Reading a nanobody interface, one mutation at a time

The target is a Roadblock/LAMTOR2 domain-containing protein from Thiosocius teredinicola: MNAKSNVKEVMNKKLKPILSELRNFSNDIEAAAVMSRDGINIASVMDDTVDPDRLGAMCASLLSLGDKTSAELKRGKLKQVLIEGEQGCILMVQIGQRAVLAVVSKPTSNLGMVFLEAKKTVKTIIDSKLI

The starting binder is a nanobody (VHH): QVQLVESGGGLVQPGGSLRLSCAASGFTLSDYFNYWVRQAPGKGPEWLSHMDPDGSEKKYTDSVKGRFTISRDNAKNTLYLQMNSLKPDDTAVYYCVAVDPLDTDLEYWGQGTQVTVSS

This is the structural model for those sequences.
């Protein structure tokens, strides 16, 4: 077994239960993932409708643009990005400086509660010291 | 300017002990997975032991379990390998490796330190 396989196994083992708890919080949550700011999928729980690699690439682009926009308009460090569409939402919340929690939800979700639970999940991950 | 520097290797008799050190600079060692790897002449690398970023899990291969102990001093940003009951088969170059939990293709390696176990 090489180091890459070992690290991925440990990160999944420790993060997937946390993500599963978030996804199980609401029937409206379709996916939850921890990703690097560069779009690398670290751990995820998903329905079959979401491609984790594509989600990662799209999130990285949005976060990069969000960073630039926030800096240009003097709003400081980016904290989160919300994409709200007719068929639901994609929420991206910073985990420290190098990682992101992405949550994908259906349009019938209680968005306020999704935000709150996502923030609790970020705190749990930070407290784990894995990231 | 990430750097890992191993030290503490040398010549030791069978049954002896050595403590290897790996000083990290340019990054915080406890943000990474930390490994000890050795390579004996004519053999591939053997991944001996590792420690998770938070220090909660320590793993060892069967060949060193019970004889080697991995530890880390976060204040000194230094990883250690205590090697007891050394055997001639433990003769190798020992490397410290740090692996990024957010990009496992990023491995940082030290230059290695020679351990020779012989009469």
């Amino acid at each position: 077994m090489n180091a890459k396989s070992n690290v991925k196994e440990v990160m999944n083992k420790k993060l997937k239960p946390i993500l599963s708890e978030l996804r199980n919080f609401s029937n409206d949550i379709e996916a939850a993932a921890v990703m690097s700011r560069d779009g690398i999928n670290i751990a995820s729980v998903m329905d079959d409708t979401v491609d984790p690699d594509r989600l990662g690439a799209m999130c990285a682009s949005l976060l990069s643009l969000g960073d630039k926009t926030s800096a240009e308009l003097k709003r400081g460090k980016l904290k989160q990005v919300l994409i709200e569409g007719e068929q639901g939402c994609i929420l991206m919340v910073q985990i420290g400086q190098r990682a992101v929690l992405a949550v994908v939800s259906k349009p019938t979700s209680n968005l306020g509660m999704v935000f709150l639970e996502a923030k609790k999940t970020v705190k749990t991950i930070i407290d784990s010291k894995l990231i | 300017q990430v750097q890992l520097v191993e030290s503490g290797g040398g010549l030791v008799q069978p049954g002896g002990s050595l403590r290897l050190s790996c000083a990290a600079s340019g990054f915080t060692l406890s943000d990474y997975f930390n490994y000890w790897v050795r390579q004996a002449p004519g053999k591939g690398p053997e991944w001996l032991s590792h420690m998770d970023p938070d220090g909660s899990e320590k793993k060892y291969t069967d060949s060193v379990k019970g004889r080697f102990t991995i530890s880390r001093d976060n204040a000194k940003n230094t990883l250690y390998l205590q090697m007891n009951s050394l055997k001639p088969d433990d003769t190798a170059v020992y490397y410290c490796v740090a692996v990024d939990p957010l990009d496992t293709d990023l491995e940082y390696w030290g230059q290695g330190t020679q351990v020779t176990v012989s009469s």

Residues are numbered sequentially along each chain, not by an antibody scheme. The site centers on the target's N-terminal helix, where the nonpolar Ala3, Val7, Val10 and Met11 lie among Lys4, Lys8, Lys13 and Lys14. Nearby are Ile40 in a loop, Ile42 and Arg98 on strands, and the C-terminal stretch from Ser128 to Ile131.

At the start, the binder's Phe33 and Tyr35 in CDR1 lie against the helix, CDR2 gathers around the target's Lys14, and CDR3 spans from its Lys4 to its Arg98. Every structure here is a prediction, and the effect of each mutation is inferred from computation, not measured. Each step modifies the best design so far, called the reference, and is compared with it.

The first step, F33Y + D52T, scores below the starting design. The binder's Phe33 in CDR1 covers the target's Val7, Val10 and Met11, while Asp52 in CDR2 forms a salt bridge with Lys14. Tyrosine brings a hydroxyl to a nonpolar patch, and threonine gives up the charge. Either could be responsible, and the variant has no reliable pose to inspect. The reference stays.

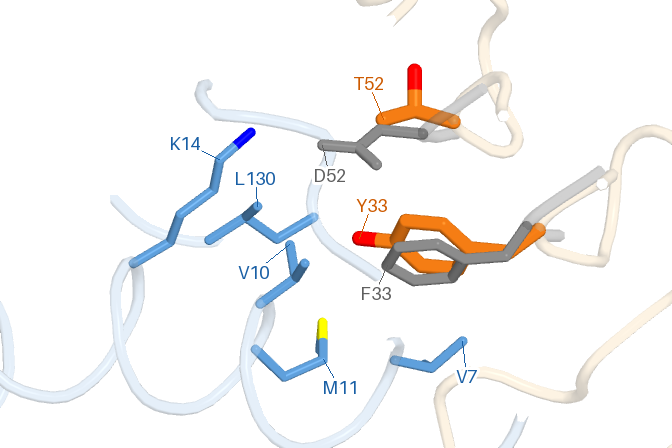
F33Y + D52T near the target's Val7, Val10, Met11 and Lys14, with old side chains in gray, new ones in orange and target residues in blue. In every panel, a dashed line is a polar contact in that particular model; only those that persist from model to model count as bonds in the text.

With F33V alone, computed binding goes down, and the mutation is dropped. Valine is hydrophobic, but probably too short to cover the target's Val7, Val10 and Met11 as the ring does. The prediction leaves the binder's position uncertain, so this remains an inference.

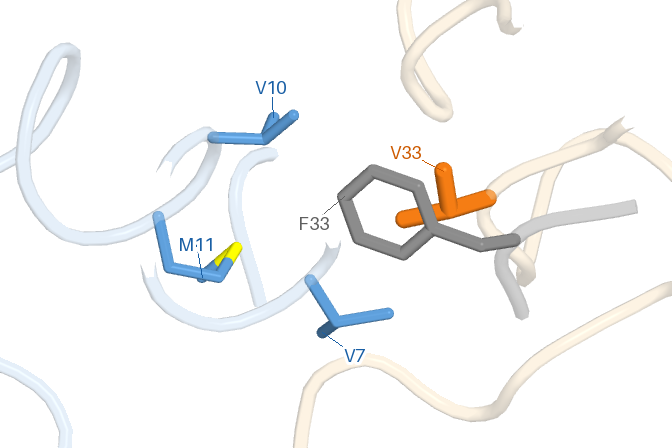
F33V beside the target's Val7, Val10 and Met11.

Next comes S56N + T104V, which outperforms the reference in silico and replaces it. In CDR2, Ser56 has a hydrogen bond to the target's Lys14, whereas Asn56 makes no lasting contact. In CDR3, Val104 keeps threonine's contacts with the target's Lys4 and Val7 and adds Lys8. Exchanging a hydroxyl for a methyl plausibly suits a surface of valine and lysine methylenes, though the two mutations are not tested separately.

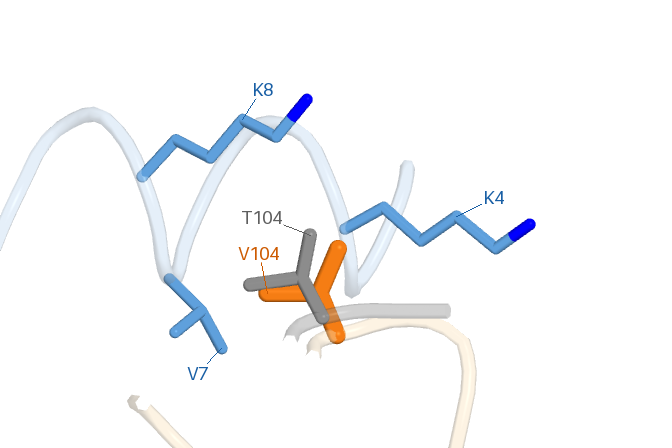
T104V with the target's Lys4, Val7 and Lys8.

F33D is expected to be a much weaker binder and is not kept. It puts a small, charged side chain where the ring meets the target's Val7, Val10 and Met11. Burying a carboxylate against nonpolar groups is costly, which may be why no dependable complex emerges.

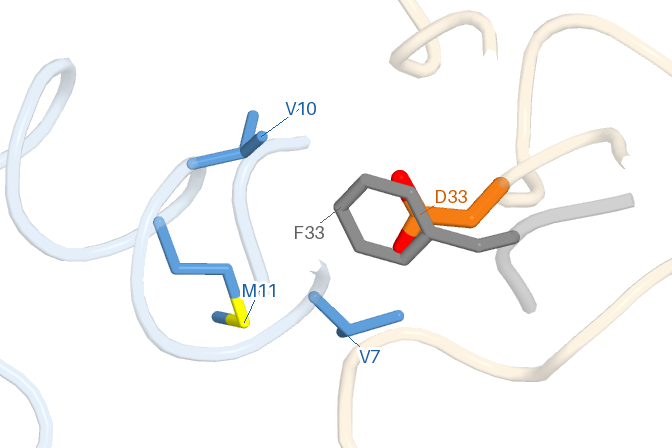
F33D facing the target's Val7, Val10 and Met11.

N56S + V104L scores far below the reference, which stands. The variant cannot be placed with confidence. Serine at binder position 56 was already accommodated in the starting design, so suspicion falls on leucine, which may be too bulky for the space Val104 occupies among the target's Lys4, Val7 and Lys8. The pair does not prove this.

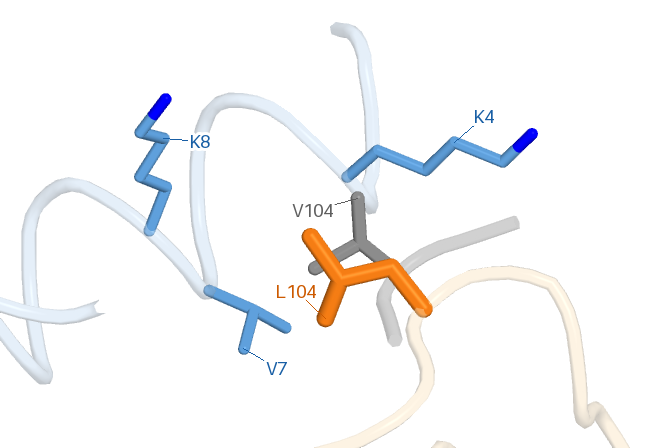
V104L near the target's Lys4, Val7 and Lys8.

For P101I + D103N, both in CDR3, computed binding goes down sharply, and neither is retained. The binder's Pro101 rests against the target's Met11, and Asp103 against Ile40. Losing proline may loosen the loop, and losing a negative charge may matter near so many basic residues. Without a trustworthy pose, we cannot choose between these explanations.

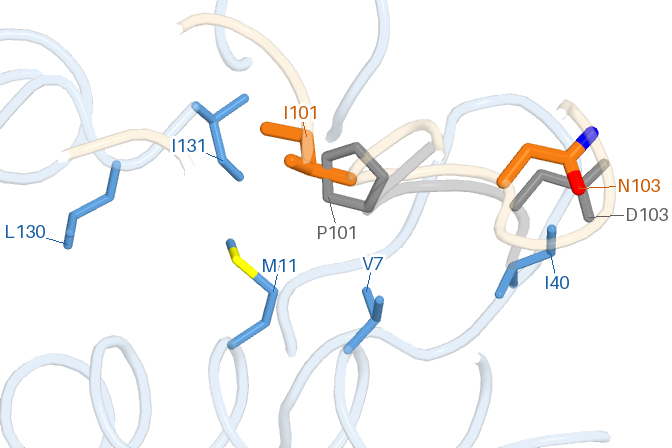
P101I + D103N with the target's Val7, Met11, Ile40, Leu130 and Ile131.

E57S scores about level with the reference, so Glu57 remains. This CDR2 glutamate lies against the target's Lys14, and serine makes a hydrogen bond to the same lysine. One contact seems to compensate for the other.

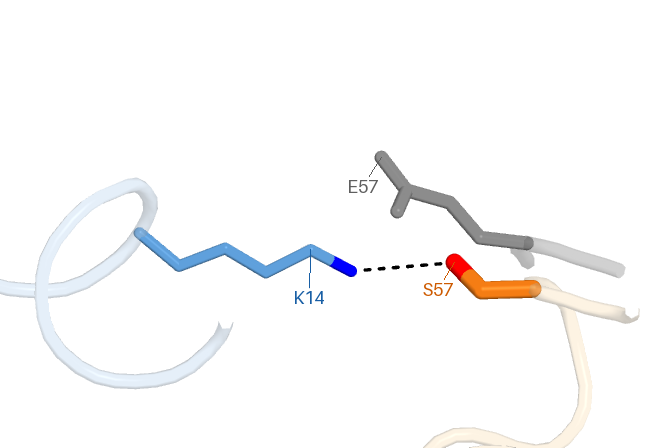
E57S next to the target's Lys14.

E107M is expected to be a stronger binder and becomes the reference. Glu107 in CDR3 only grazes the target's Ala3 and Lys4, while methionine settles against Lys4. A lysine offers a hydrocarbon stem as well as a charged tip, and here a flexible nonpolar chain appears more useful than an acid that forms no salt bridge.

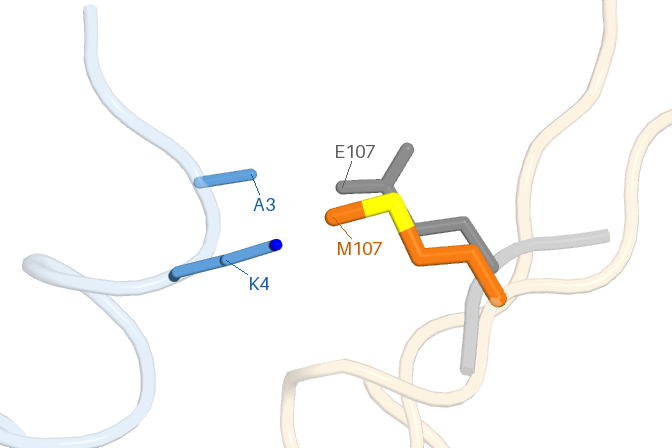
E107M by the target's Ala3 and Lys4.

F33N underperforms in silico by a wide margin and is set aside. Asparagine is neutral, yet like aspartate it yields no convincing binding mode. Charge alone therefore seems not to be the issue: the target's Val7, Val10 and Met11 appear to need a broad nonpolar partner.

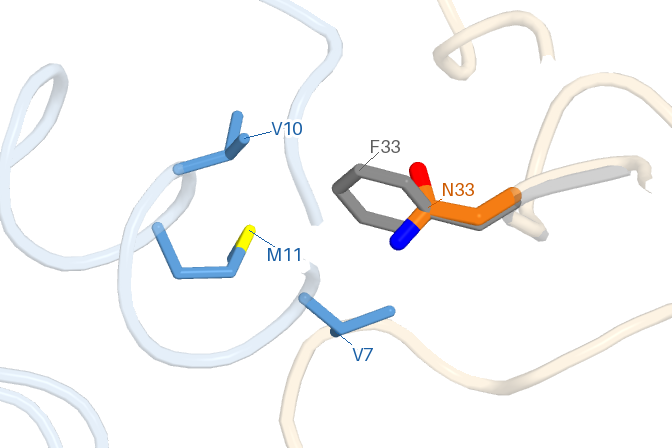
F33N, laid onto the earlier design's pose, with the target's Val7, Val10 and Met11.

With P53I + D105E, computed binding goes up, and both are carried forward. Pro53 in CDR2 hardly reaches the target's Lys129, whereas isoleucine makes nonpolar contact with Leu130. In CDR3, glutamate preserves aspartate's salt bridge to the target's Lys4 and, being one methylene longer, also lies along that residue. Both add packing, so the credit cannot be assigned to either.

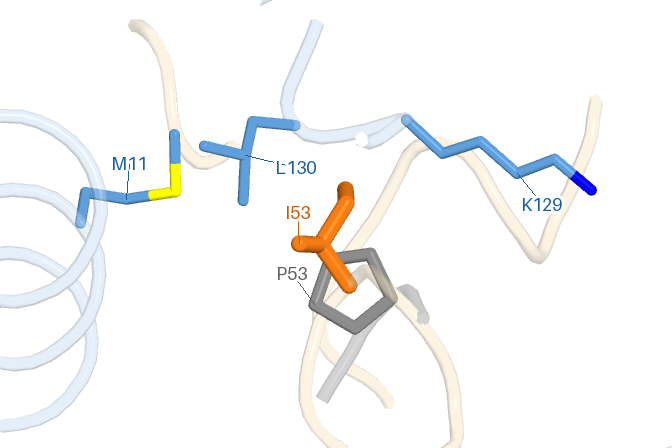
P53I near the target's Met11, Lys129 and Leu130.

D54Q scores above the reference and takes its place. Asp54 in CDR2 forms a salt bridge with the target's Lys14. Glutamine hydrogen-bonds to that lysine instead, lies against both it and Lys129, and adds a hydrogen bond to the backbone of Ser128. The binder's Asp31 also gains a salt bridge with Lys129, and Ile53 reaches Ile131. A longer side chain that both donates and accepts hydrogen bonds seems to link the helix and the C-terminal stretch more effectively.

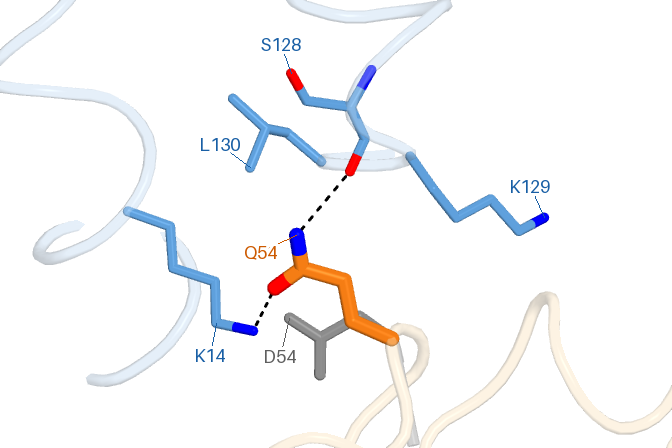
D54Q among the target's Lys14, Ser128, Lys129 and Leu130.

The pair S30D + K58I outperforms the reference in silico and is adopted. Direct contacts do not explain why: position 30 in CDR1 only brushes the target's Lys129 before and after, and position 58 in CDR2 has no persistent partner. Elsewhere, the binder's Ile53 gains contact with Lys129, Asn56 a hydrogen bond to Lys14, and Glu57 contact with Val10. A more negative binder may suit this lysine-rich site, or the loops may shift a little.

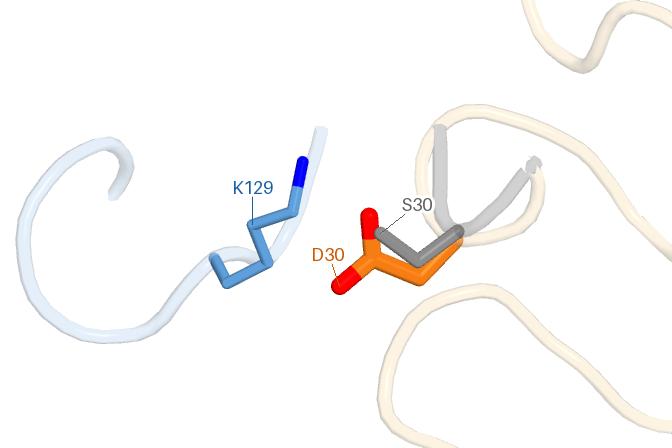
S30D close to the target's Lys129.

D52G sends computed binding far down, so the reference is unchanged. Glycine cannot make the salt bridge from this CDR2 position to the target's Lys14. Although the binder's Ile53 picks up Met11, it loses Lys129, Glu57 loses a salt bridge with Lys13, and Tyr35 loses a hydrogen bond to the backbone of Ala3. Such scattered losses suggest that Asp52 helps position the whole binder.

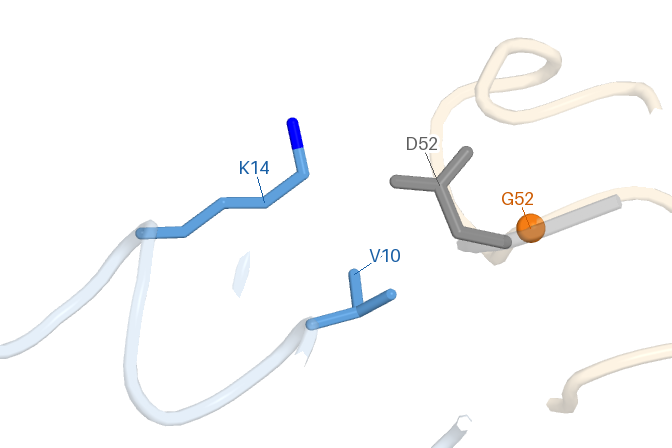
D52G with the target's Val10 and Lys14.

Q54D, a reversion, scores well below the reference, and glutamine stays. Aspartate regains its salt bridge with the target's Lys14 and touches Lys129, but gives up the hydrogen bond to Ser128. The binder's hydrogen bonds from Tyr35 to Ala3 and from Asn56 to Lys14 also disappear, as does the contact of Ile53 with Lys129. An extra salt bridge evidently need not repay the loss of a network.

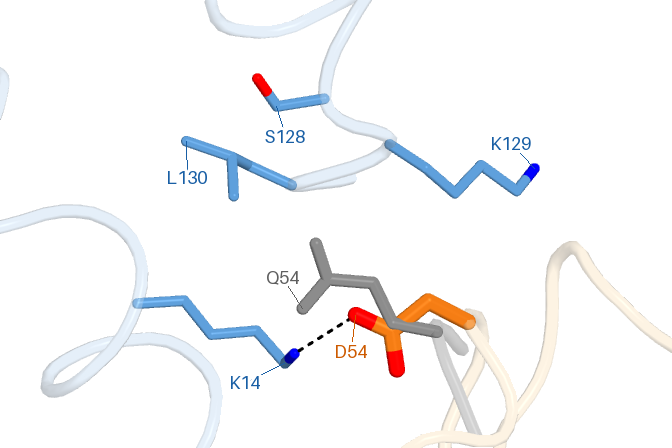
Q54D among the target's Lys14, Ser128, Lys129 and Leu130.

F33N + D103I is expected to be a far weaker binder and is discarded. Its placement on the target is unresolved. Isoleucine in CDR3 might seem a natural partner for the target's Ile40, but F33N removes the ring from Val7, Val10 and Met11 and was very damaging alone. We therefore learn little about binder position 103.

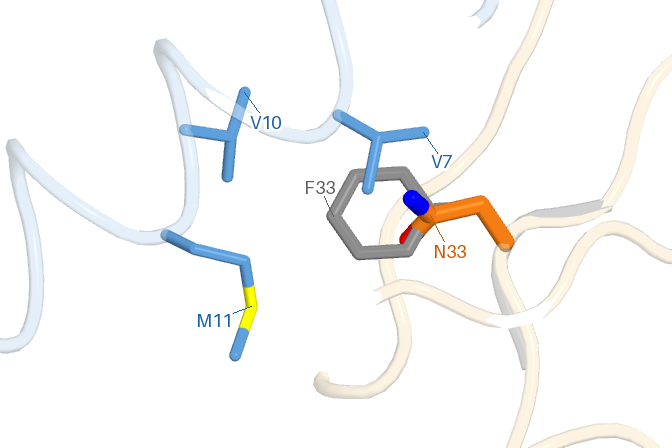
F33N, overlaid on the earlier design's pose, beside the target's Val7, Val10 and Met11.

F33D, now on the current reference, underperforms heavily in silico and is left behind. Once more no credible pose is found. The contacts gained since its earlier test apparently cannot make up for a carboxylate facing the target's Val7, Val10 and Met11.

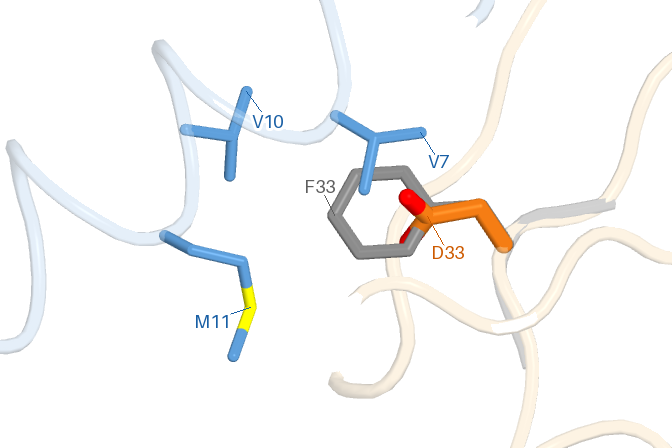
F33D, superimposed on the earlier design's pose, with the target's Val7, Val10 and Met11.

The best design overall thus carries S30D + P53I + D54Q + S56N + K58I + T104V + D105E + E107M. It scores far above the start, and its interface is predicted with confidence.

Its sequence is: QVQLVESGGGLVQPGGSLRLSCAASGFTLDDYFNYWVRQAPGKGPEWLSHMDIQGNEIKYTDSVKGRFTISRDNAKNTLYLQMNSLKPDDTAVYYCVAVDPLDVELMYWGQGTQVTVSS

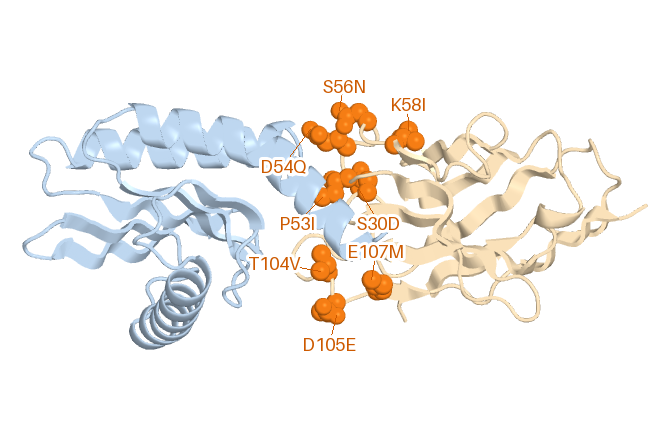
The whole final complex, with the target in pale blue, the binder in pale orange and side chains that differ from the start as orange spheres.

What does this target want from a binder? The predictions favor a large nonpolar ring over its Val7, Val10 and Met11, supplied by Phe33, and disfavor smaller, polar or charged replacements. At its Lys14 they favor an acid at binder position 52 together with glutamine at 54, which also reaches the backbone of Ser128. Glycine at 52 and aspartate at 54 are best avoided, while position 57 accepts either glutamate or serine.

Around the target's Lys4, the predictions favor contact with the stem as well as the charge, through Met107 and, less certainly, Val104 and Glu105. The binder's Ile53 offers a nonpolar partner to the C-terminal stretch, though it too arrived in a pair. Asp100 and Leu102, which engage the target's Arg98, Ile42 and Ile131, persist but are untested. Leucine at 104 and changes at 101 or 103 call for caution, since they appear only in pairs predicted to bind far more weakly.